Scientist: Which surface of the hydrogenase maturation factor HoxT/HybE, from Gammaproteobacteria, does this 63-residue minibinder cover?

The target sequence is: MSVWVEDLSGRLTVAFHRIHETRMRGLPILNPALSVQVVGARAHAGDWLGVLVTPWCMNLVLIPGTDSEVRPGPQGSKLEIDLPGGRCELIASEEAGIGRFAACSIFSPMGGFPDQATAVATAEAVLDGLLSEPAHSWPTSAAGISRRDLLRGRLGS

The starting binder is: SEFTTLLQFFQPYFNYFLANNGDGGDEGEEEIIEKVEKLLRKYFPDYDPDVIEEVVDFFRRRR

Structure prediction before any mutation:
Amino acid sequence: MSVWVEDLSGRLTVAFHRIHETRMRGLPILNPALSVQVVGARAHAGDWLGVLVTPWCMNLVLIPGTDSEVRPGPQGSKLEIDLPGGRCELIASEEAGIGRFAACSIFSPMGGFPDQATAVATAEAVLDGLLSEPAHSWPTSAAGISRRDLLRGRLGS
Amino acid sequence: SEFTTLLQFFQPYFNYFLANNGDGGDEGEEEIIEKVEKLLRKYFPDYDPDVIEEVVDFFRRRR
């Protein structure tokens, strides 16, 4: 949508495509039906938020904006963010071309996805669930993942 | 970075072995971690051994 969202999406795609073609090349865990694709990227409270689909994982990714209060620490450190659908624990990472970002695994490995369209649809459904406030318990998603699997339970506060 | 790549390798293999070998508790998970470490050293022989140990220790200490 916005130019900076598209720019960061492109940088993330380039970085992980490079990892796929060089460091992950030929590994048996890769799902050959899939490719690197950013899904549902948007600005969320001044940060880049989206889902990264790869042949080996599906990750929720946050890249902090310039004025963000979210500051991922050193690689491997944890941080928590609050999304409308629940609180998420992310792991800090750093990659050339992107800088510091944080990610949470949704699926790893990706052997259960028969094709890219199914992986993309699942990524969209997960992201919609994370960005929607729970009014009632949500049914299990089409890919077998529930809101509870993403560390969010329905509750009376 | 080498850490990012090794983490991207470790997580899917760990989860794959966990799903196919059942949950053996802490002892079973340590055997899986050691198995994935062996694969990691096989597939990334040129990577810094200290970074490999950092990724392995990350998984060992947290789960």

Colleague: It covers a patch running from target residues F16 and R23, on a helix, across loops bearing L27, I29, W56, S108 and P109, to Q75, G76 and the strand around I91. The binder's first helix makes most of the contacts. All structures and outcomes here are predictions, with no measurements behind them.

Scientist: Would the binder swap Q8E tighten or loosen the grip on the target?

Colleague: Loosen it, by prediction. Q8, on the first helix, rests against target F16 and W56 and hydrogen-bonds to W56. The mutant has no reliable placement, perhaps because a charge is costly to bury beside those rings. The starting binder remains the working design.

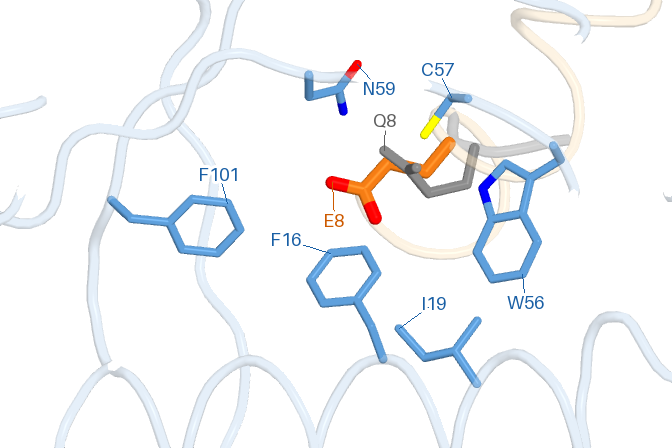
Q8E overlaid on the earlier pose near target F16 and W56, with the old side chain gray, the new one orange and target residues blue. The close-ups each come from a single predicted structure, whose polar contacts are dashed; a bond that most other predictions lack is treated as absent in the text.

Scientist: Does F14Y with E27L give better affinity than the working design has?

Colleague: Yes, far better predicted affinity, and both swaps are kept. Neither binder position, 14 in the first helix or 27 in a loop, steadily touches the target before or after. Binder T4 trades a hydrogen bond with target Q75 for one with E95, and binder Y47 loses its bond to target R23. These contacts don't explain so large a gain.

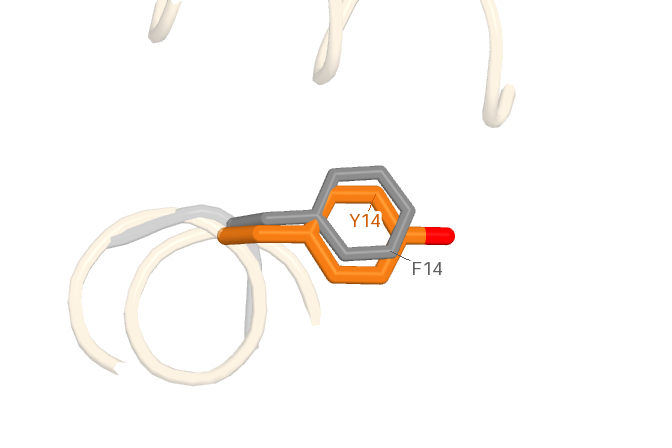
F14Y, with no target residue near enough to draw.

Scientist: Can I order D46P with Y47F without worrying about losing binding?

Colleague: No, binding is expected to drop sharply. In this binder loop, D46 forms a salt bridge with target R23, and Y47 lies against the same arginine. The mutant finds no dependable pose. Losing the charge, losing the hydroxyl or stiffening the loop could each be responsible.

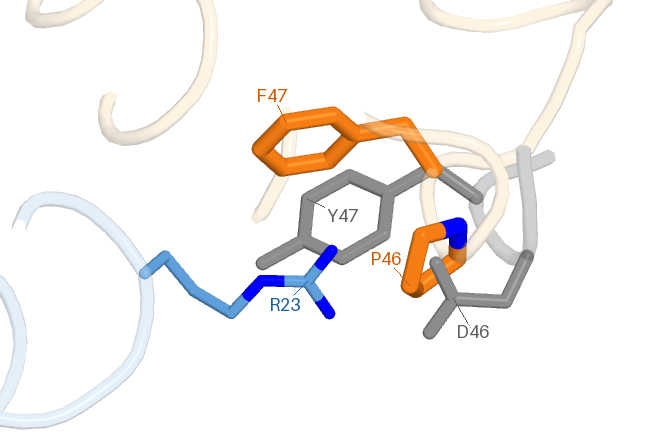
D46P and Y47F overlaid on the earlier pose beside target R23.

Scientist: Would P12A tighten or loosen the grip?

Colleague: Tighten it, the prediction says, so it joins the working design. P12, in the first helix, sits against target W56 and P109. Alanine keeps the P109 contact and adds a backbone hydrogen bond to target S108, while binder S1 gains backbone bonds to target R23 and E94. Alanine restores the amide hydrogen that proline lacks, which may let the helix settle better.

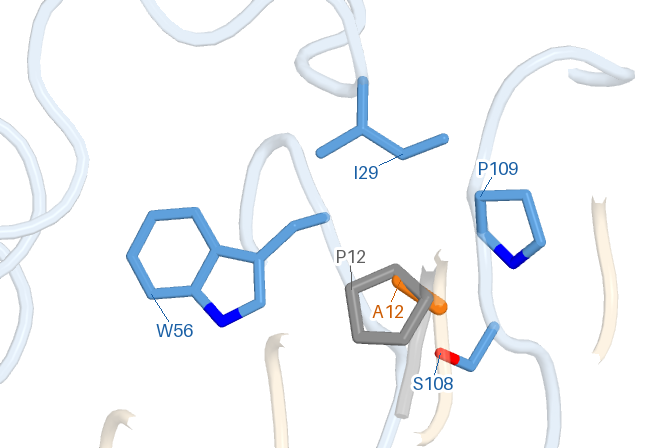
P12A among target I29, W56, S108 and P109.

Scientist: Does Y16F with F58L improve affinity?

Colleague: No, computed affinity is about equal, so neither is kept. On the first helix, F16 holds the tyrosine's contact with target I29 and adds P109. On the third, residue 58 moves from target I91 to G76. Both positions stay hydrophobic, and new packing may offset hydrogen bonds lost at binder S1 and T5.

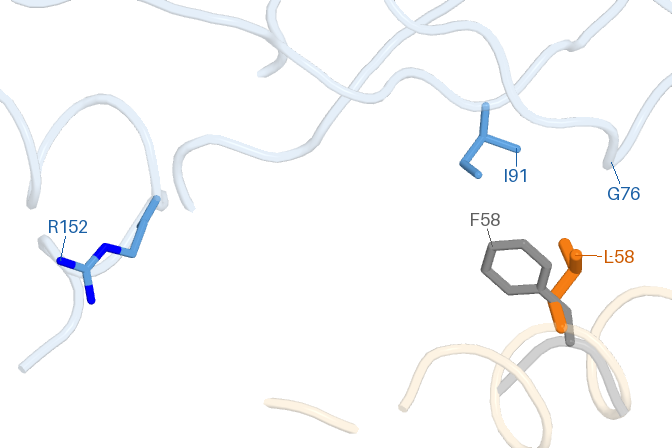
F58L near target G76, I91 and R152.

Scientist: Can I order F3W with N15D without losing binding?

Colleague: Yes, predicted binding holds steady, though the pose shifts. Both lie in the first helix. Tryptophan covers target Q75 and G76 as phenylalanine does, and aspartate hydrogen-bonds to target S108, whose backbone the asparagine bonds to. Similar partners may explain the similar result. The working design stays as it is.

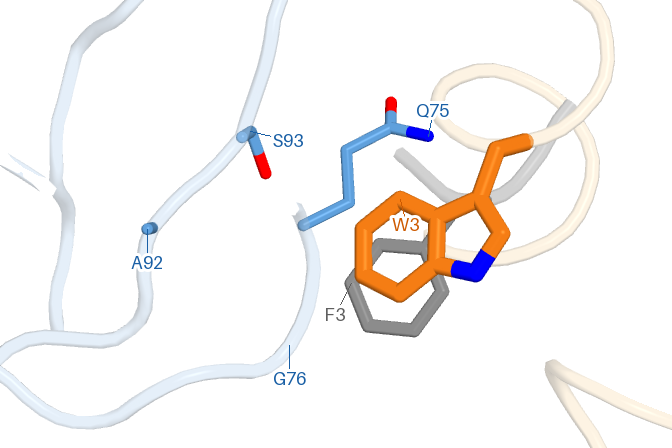
F3W beside target Q75, G76, A92 and S93.

Scientist: Would F9Y with Y47E tighten or loosen the hold?

Colleague: Loosen it greatly, as modelled. Residue 9, on the first helix, still meets target L27. Loop residue 47 exchanges its packing and hydrogen bond with target R23 for a salt bridge, and binder T5 loses its bond to R23. A hydroxyl may suit the leucine poorly, or the charge pair may be no substitute for a ring; the two swaps can't be separated.

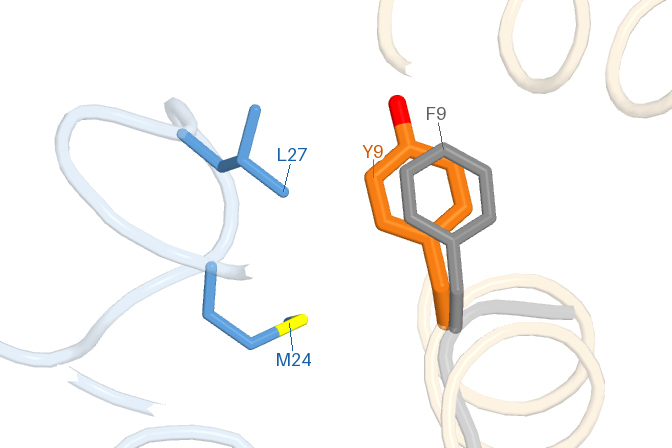
F9Y next to target M24 and L27.

Scientist: Does T5K with A12W give better affinity?

Colleague: No, far poorer predicted affinity. Binder T5 touches and hydrogen-bonds to target R23, and A12 fits against target S108 and P109. The mutant can't be placed with confidence. Lysine could repel the arginine, and tryptophan could be too bulky for alanine's space.

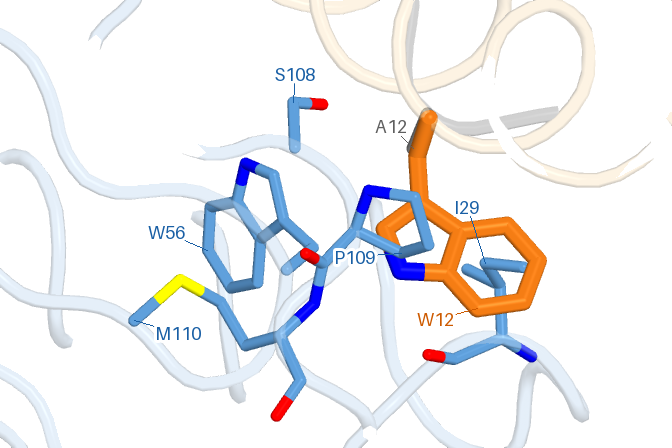
A12W overlaid on the earlier pose among target I29, W56, S108 and P109.

Scientist: Is Q8V safe to order as far as binding goes?

Colleague: No, expect a large loss. In the working design, Q8 hydrogen-bonds to target W56 and touches C57; with valine, no convincing pose emerges. Its short, branched side chain can't make that bond and is less suited to a helix, either of which may matter.

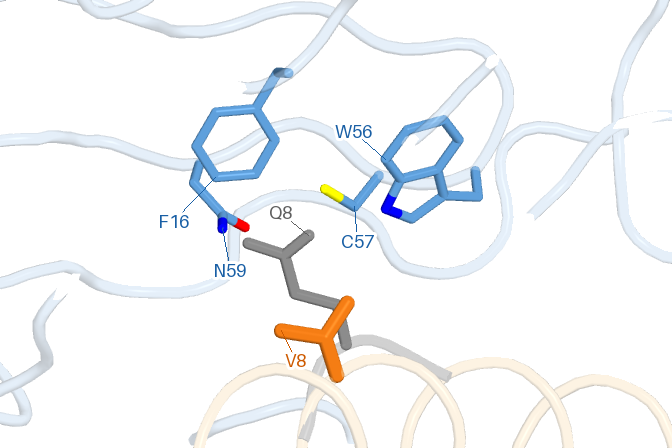
Q8V near target F16, W56, C57 and N59.

Scientist: Would A12P with R62Y tighten or loosen the grip?

Colleague: Loosen it, by prediction. Proline contacts target I29, W56 and P109 but gives up the backbone bond to S108. On the third helix, R62 only grazes target R152, whereas tyrosine leans on target K78. Since P12A helps on its own, proline is the likelier culprit, though tyrosine's share is unknown.

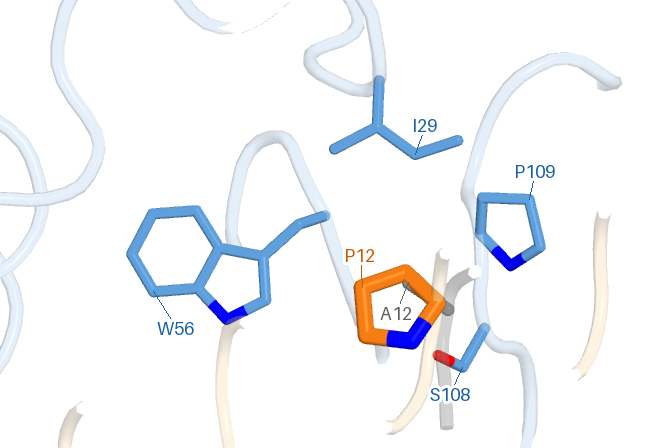
A12P among target I29, W56, S108 and P109.

Scientist: Does F3S beat the working design on affinity?

Colleague: No, computed affinity is poorer. The F3 ring lies across target Q75 and G76, while serine scarcely reaches Q75, and the binder shifts. Glycine leaves the target backbone exposed, which probably favors a broad, flat partner.

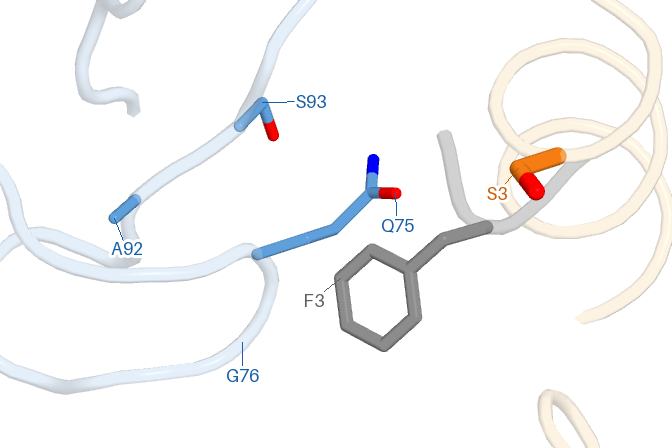
F3S beside target Q75, G76, A92 and S93.

Scientist: Can I order T5S with N15L and keep the binding?

Colleague: No, predicted binding falls steeply, and the mutant's placement is uncertain. Serine lacks the methyl group that may help binder T5 nestle against target R23. Leucine's side chain can't reproduce the hydrogen bond from binder N15 to the backbone of target S108. Either loss could contribute.

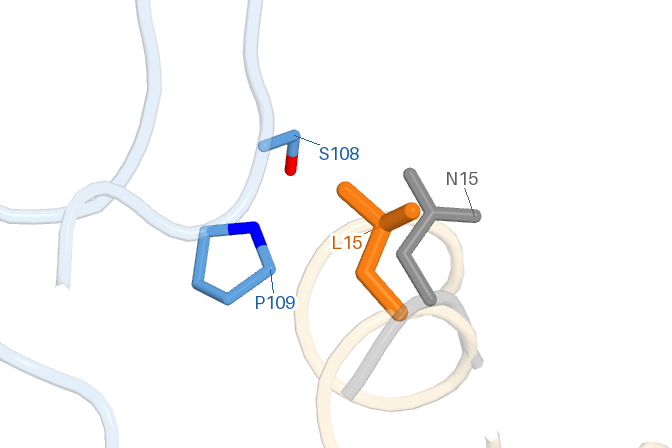
N15L overlaid on the earlier pose by target S108 and P109.

Scientist: Would F3V with F58S strengthen or weaken the hold?

Colleague: Weaken it greatly, as modelled. Valine keeps the contact with target Q75 but loses G76. Serine gives up F58's packing against target I91 and merely brushes Q75 and G76, and the pose moves. Removing both rings plausibly leaves this side of the patch poorly covered.

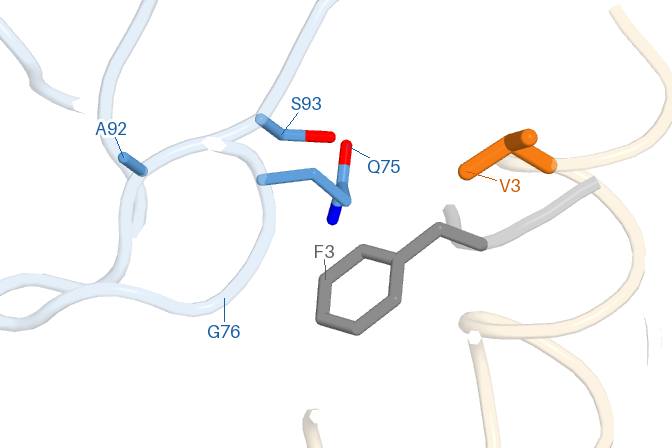
F3V beside target Q75, G76, A92 and S93.

Scientist: Does F3W with F44Y give better affinity?

Colleague: Yes, better predicted affinity, and both enter the working design. W3 still covers target Q75 and G76. In the binder loop, Y44 keeps phenylalanine's contact with target R23 and adds a hydrogen bond to its backbone. That bond is an appealing explanation, since the earlier F3W mutant comes out level, but neither swap appears alone.

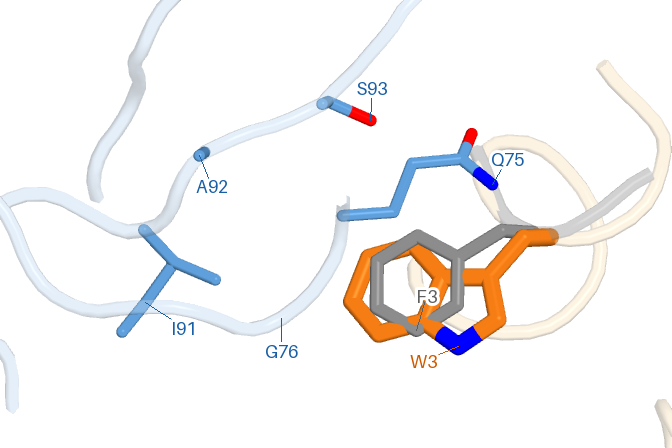
F3W near target Q75, G76, I91 and S93.

Scientist: Can I order Q8E with E31D without risking binding?

Colleague: No, binding is expected to drop. Glutamate keeps glutamine's hydrogen bond to target W56, presses against that residue and also bonds to target N59. Binder residue 31, on the second helix, has no lasting target contact either way. Q8E also loses on its own, so the cost of burying a charge may outweigh the extra bond.

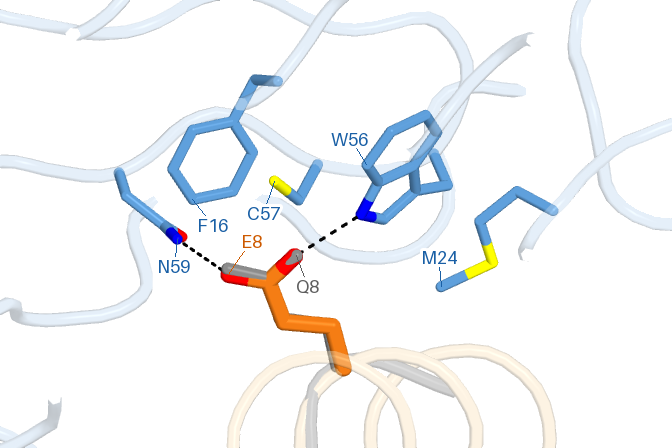
Q8E among target F16, M24, W56, C57 and N59.

Scientist: Would T5I with N15D tighten or loosen the grip?

Colleague: Loosen it, the prediction says. Isoleucine contacts target I19 and R23 but can't make threonine's hydrogen bond to R23. Residue 15 still bonds to target S108, while binder S1 loses bonds to target R23, Q75 and E94. N15D is tolerated in an earlier pair, which casts suspicion on T5I without proving it.

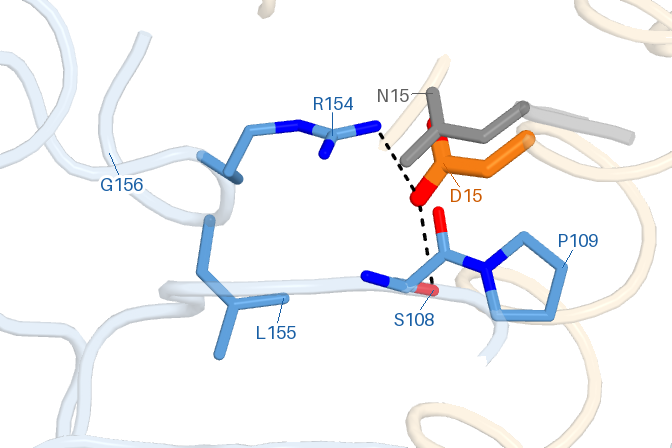
N15D near target S108, P109, R154 and L155.

Scientist: Does L18E improve on the working design's affinity?

Colleague: No, modelled affinity is about equal, so it isn't kept. Neither side chain at this first-helix position steadily touches the target. Binder A12 and R62 lose contact with target I29 and I91, respectively, at no apparent cost.

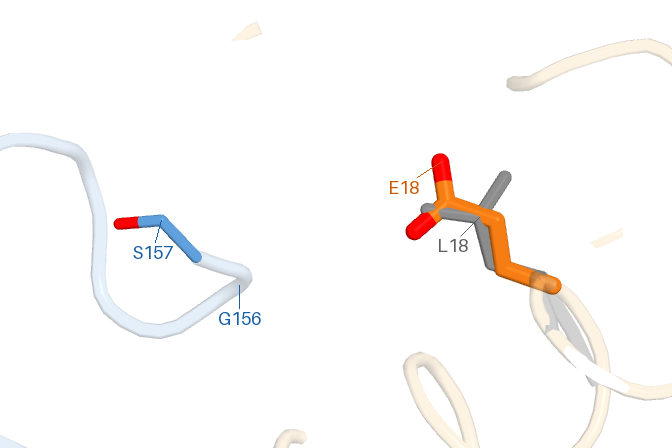
L18E near target G156 and S157.

Scientist: Which design comes out best overall?

Colleague: The one carrying F3W, P12A, F14Y, E27L and F44Y. It is predicted to bind far better than the start, with a confidently modelled interface.

Its sequence is: SEWTTLLQFFQAYYNYFLANNGDGGDLGEEEIIEKVEKLLRKYYPDYDPDVIEEVVDFFRRRR

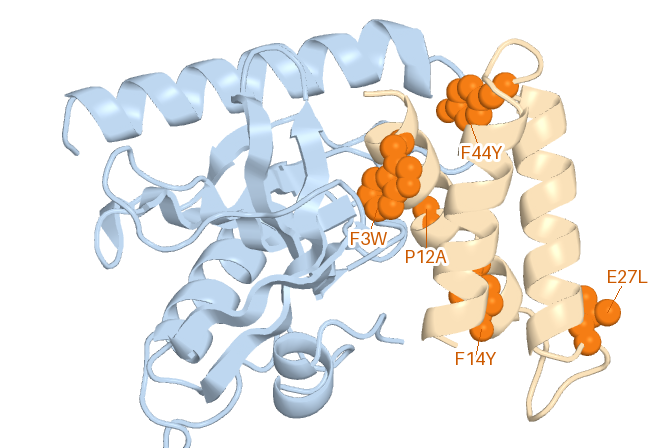
The whole final complex, with the target pale blue, the binder pale orange and side chains that differ from the start as orange spheres.

Scientist: So what does this target want from a binder?

Colleague: The predictions favor a first helix with an aromatic ring at 3 over target Q75 and G76, glutamine at 8 bonding to target W56, and alanine at 12 beside target S108 and P109. On the less direct evidence of paired swaps, they favor binder T5, Y44, D46 and Y47 around target R23, phenylalanine at 9 against target L27, a hydrogen-bonding side chain at 15 for target S108, and hydrophobic bulk at 58 near target G76 and I91. Binder Y14 and L27 are worth keeping together, though their benefit is unexplained.

They disfavor serine at 3, glutamate or valine at 8, and proline at 12. The paired swaps also warn against great bulk at 12, leucine at 15, replacing T5, and stripping away the polar groups or rings that surround target R23.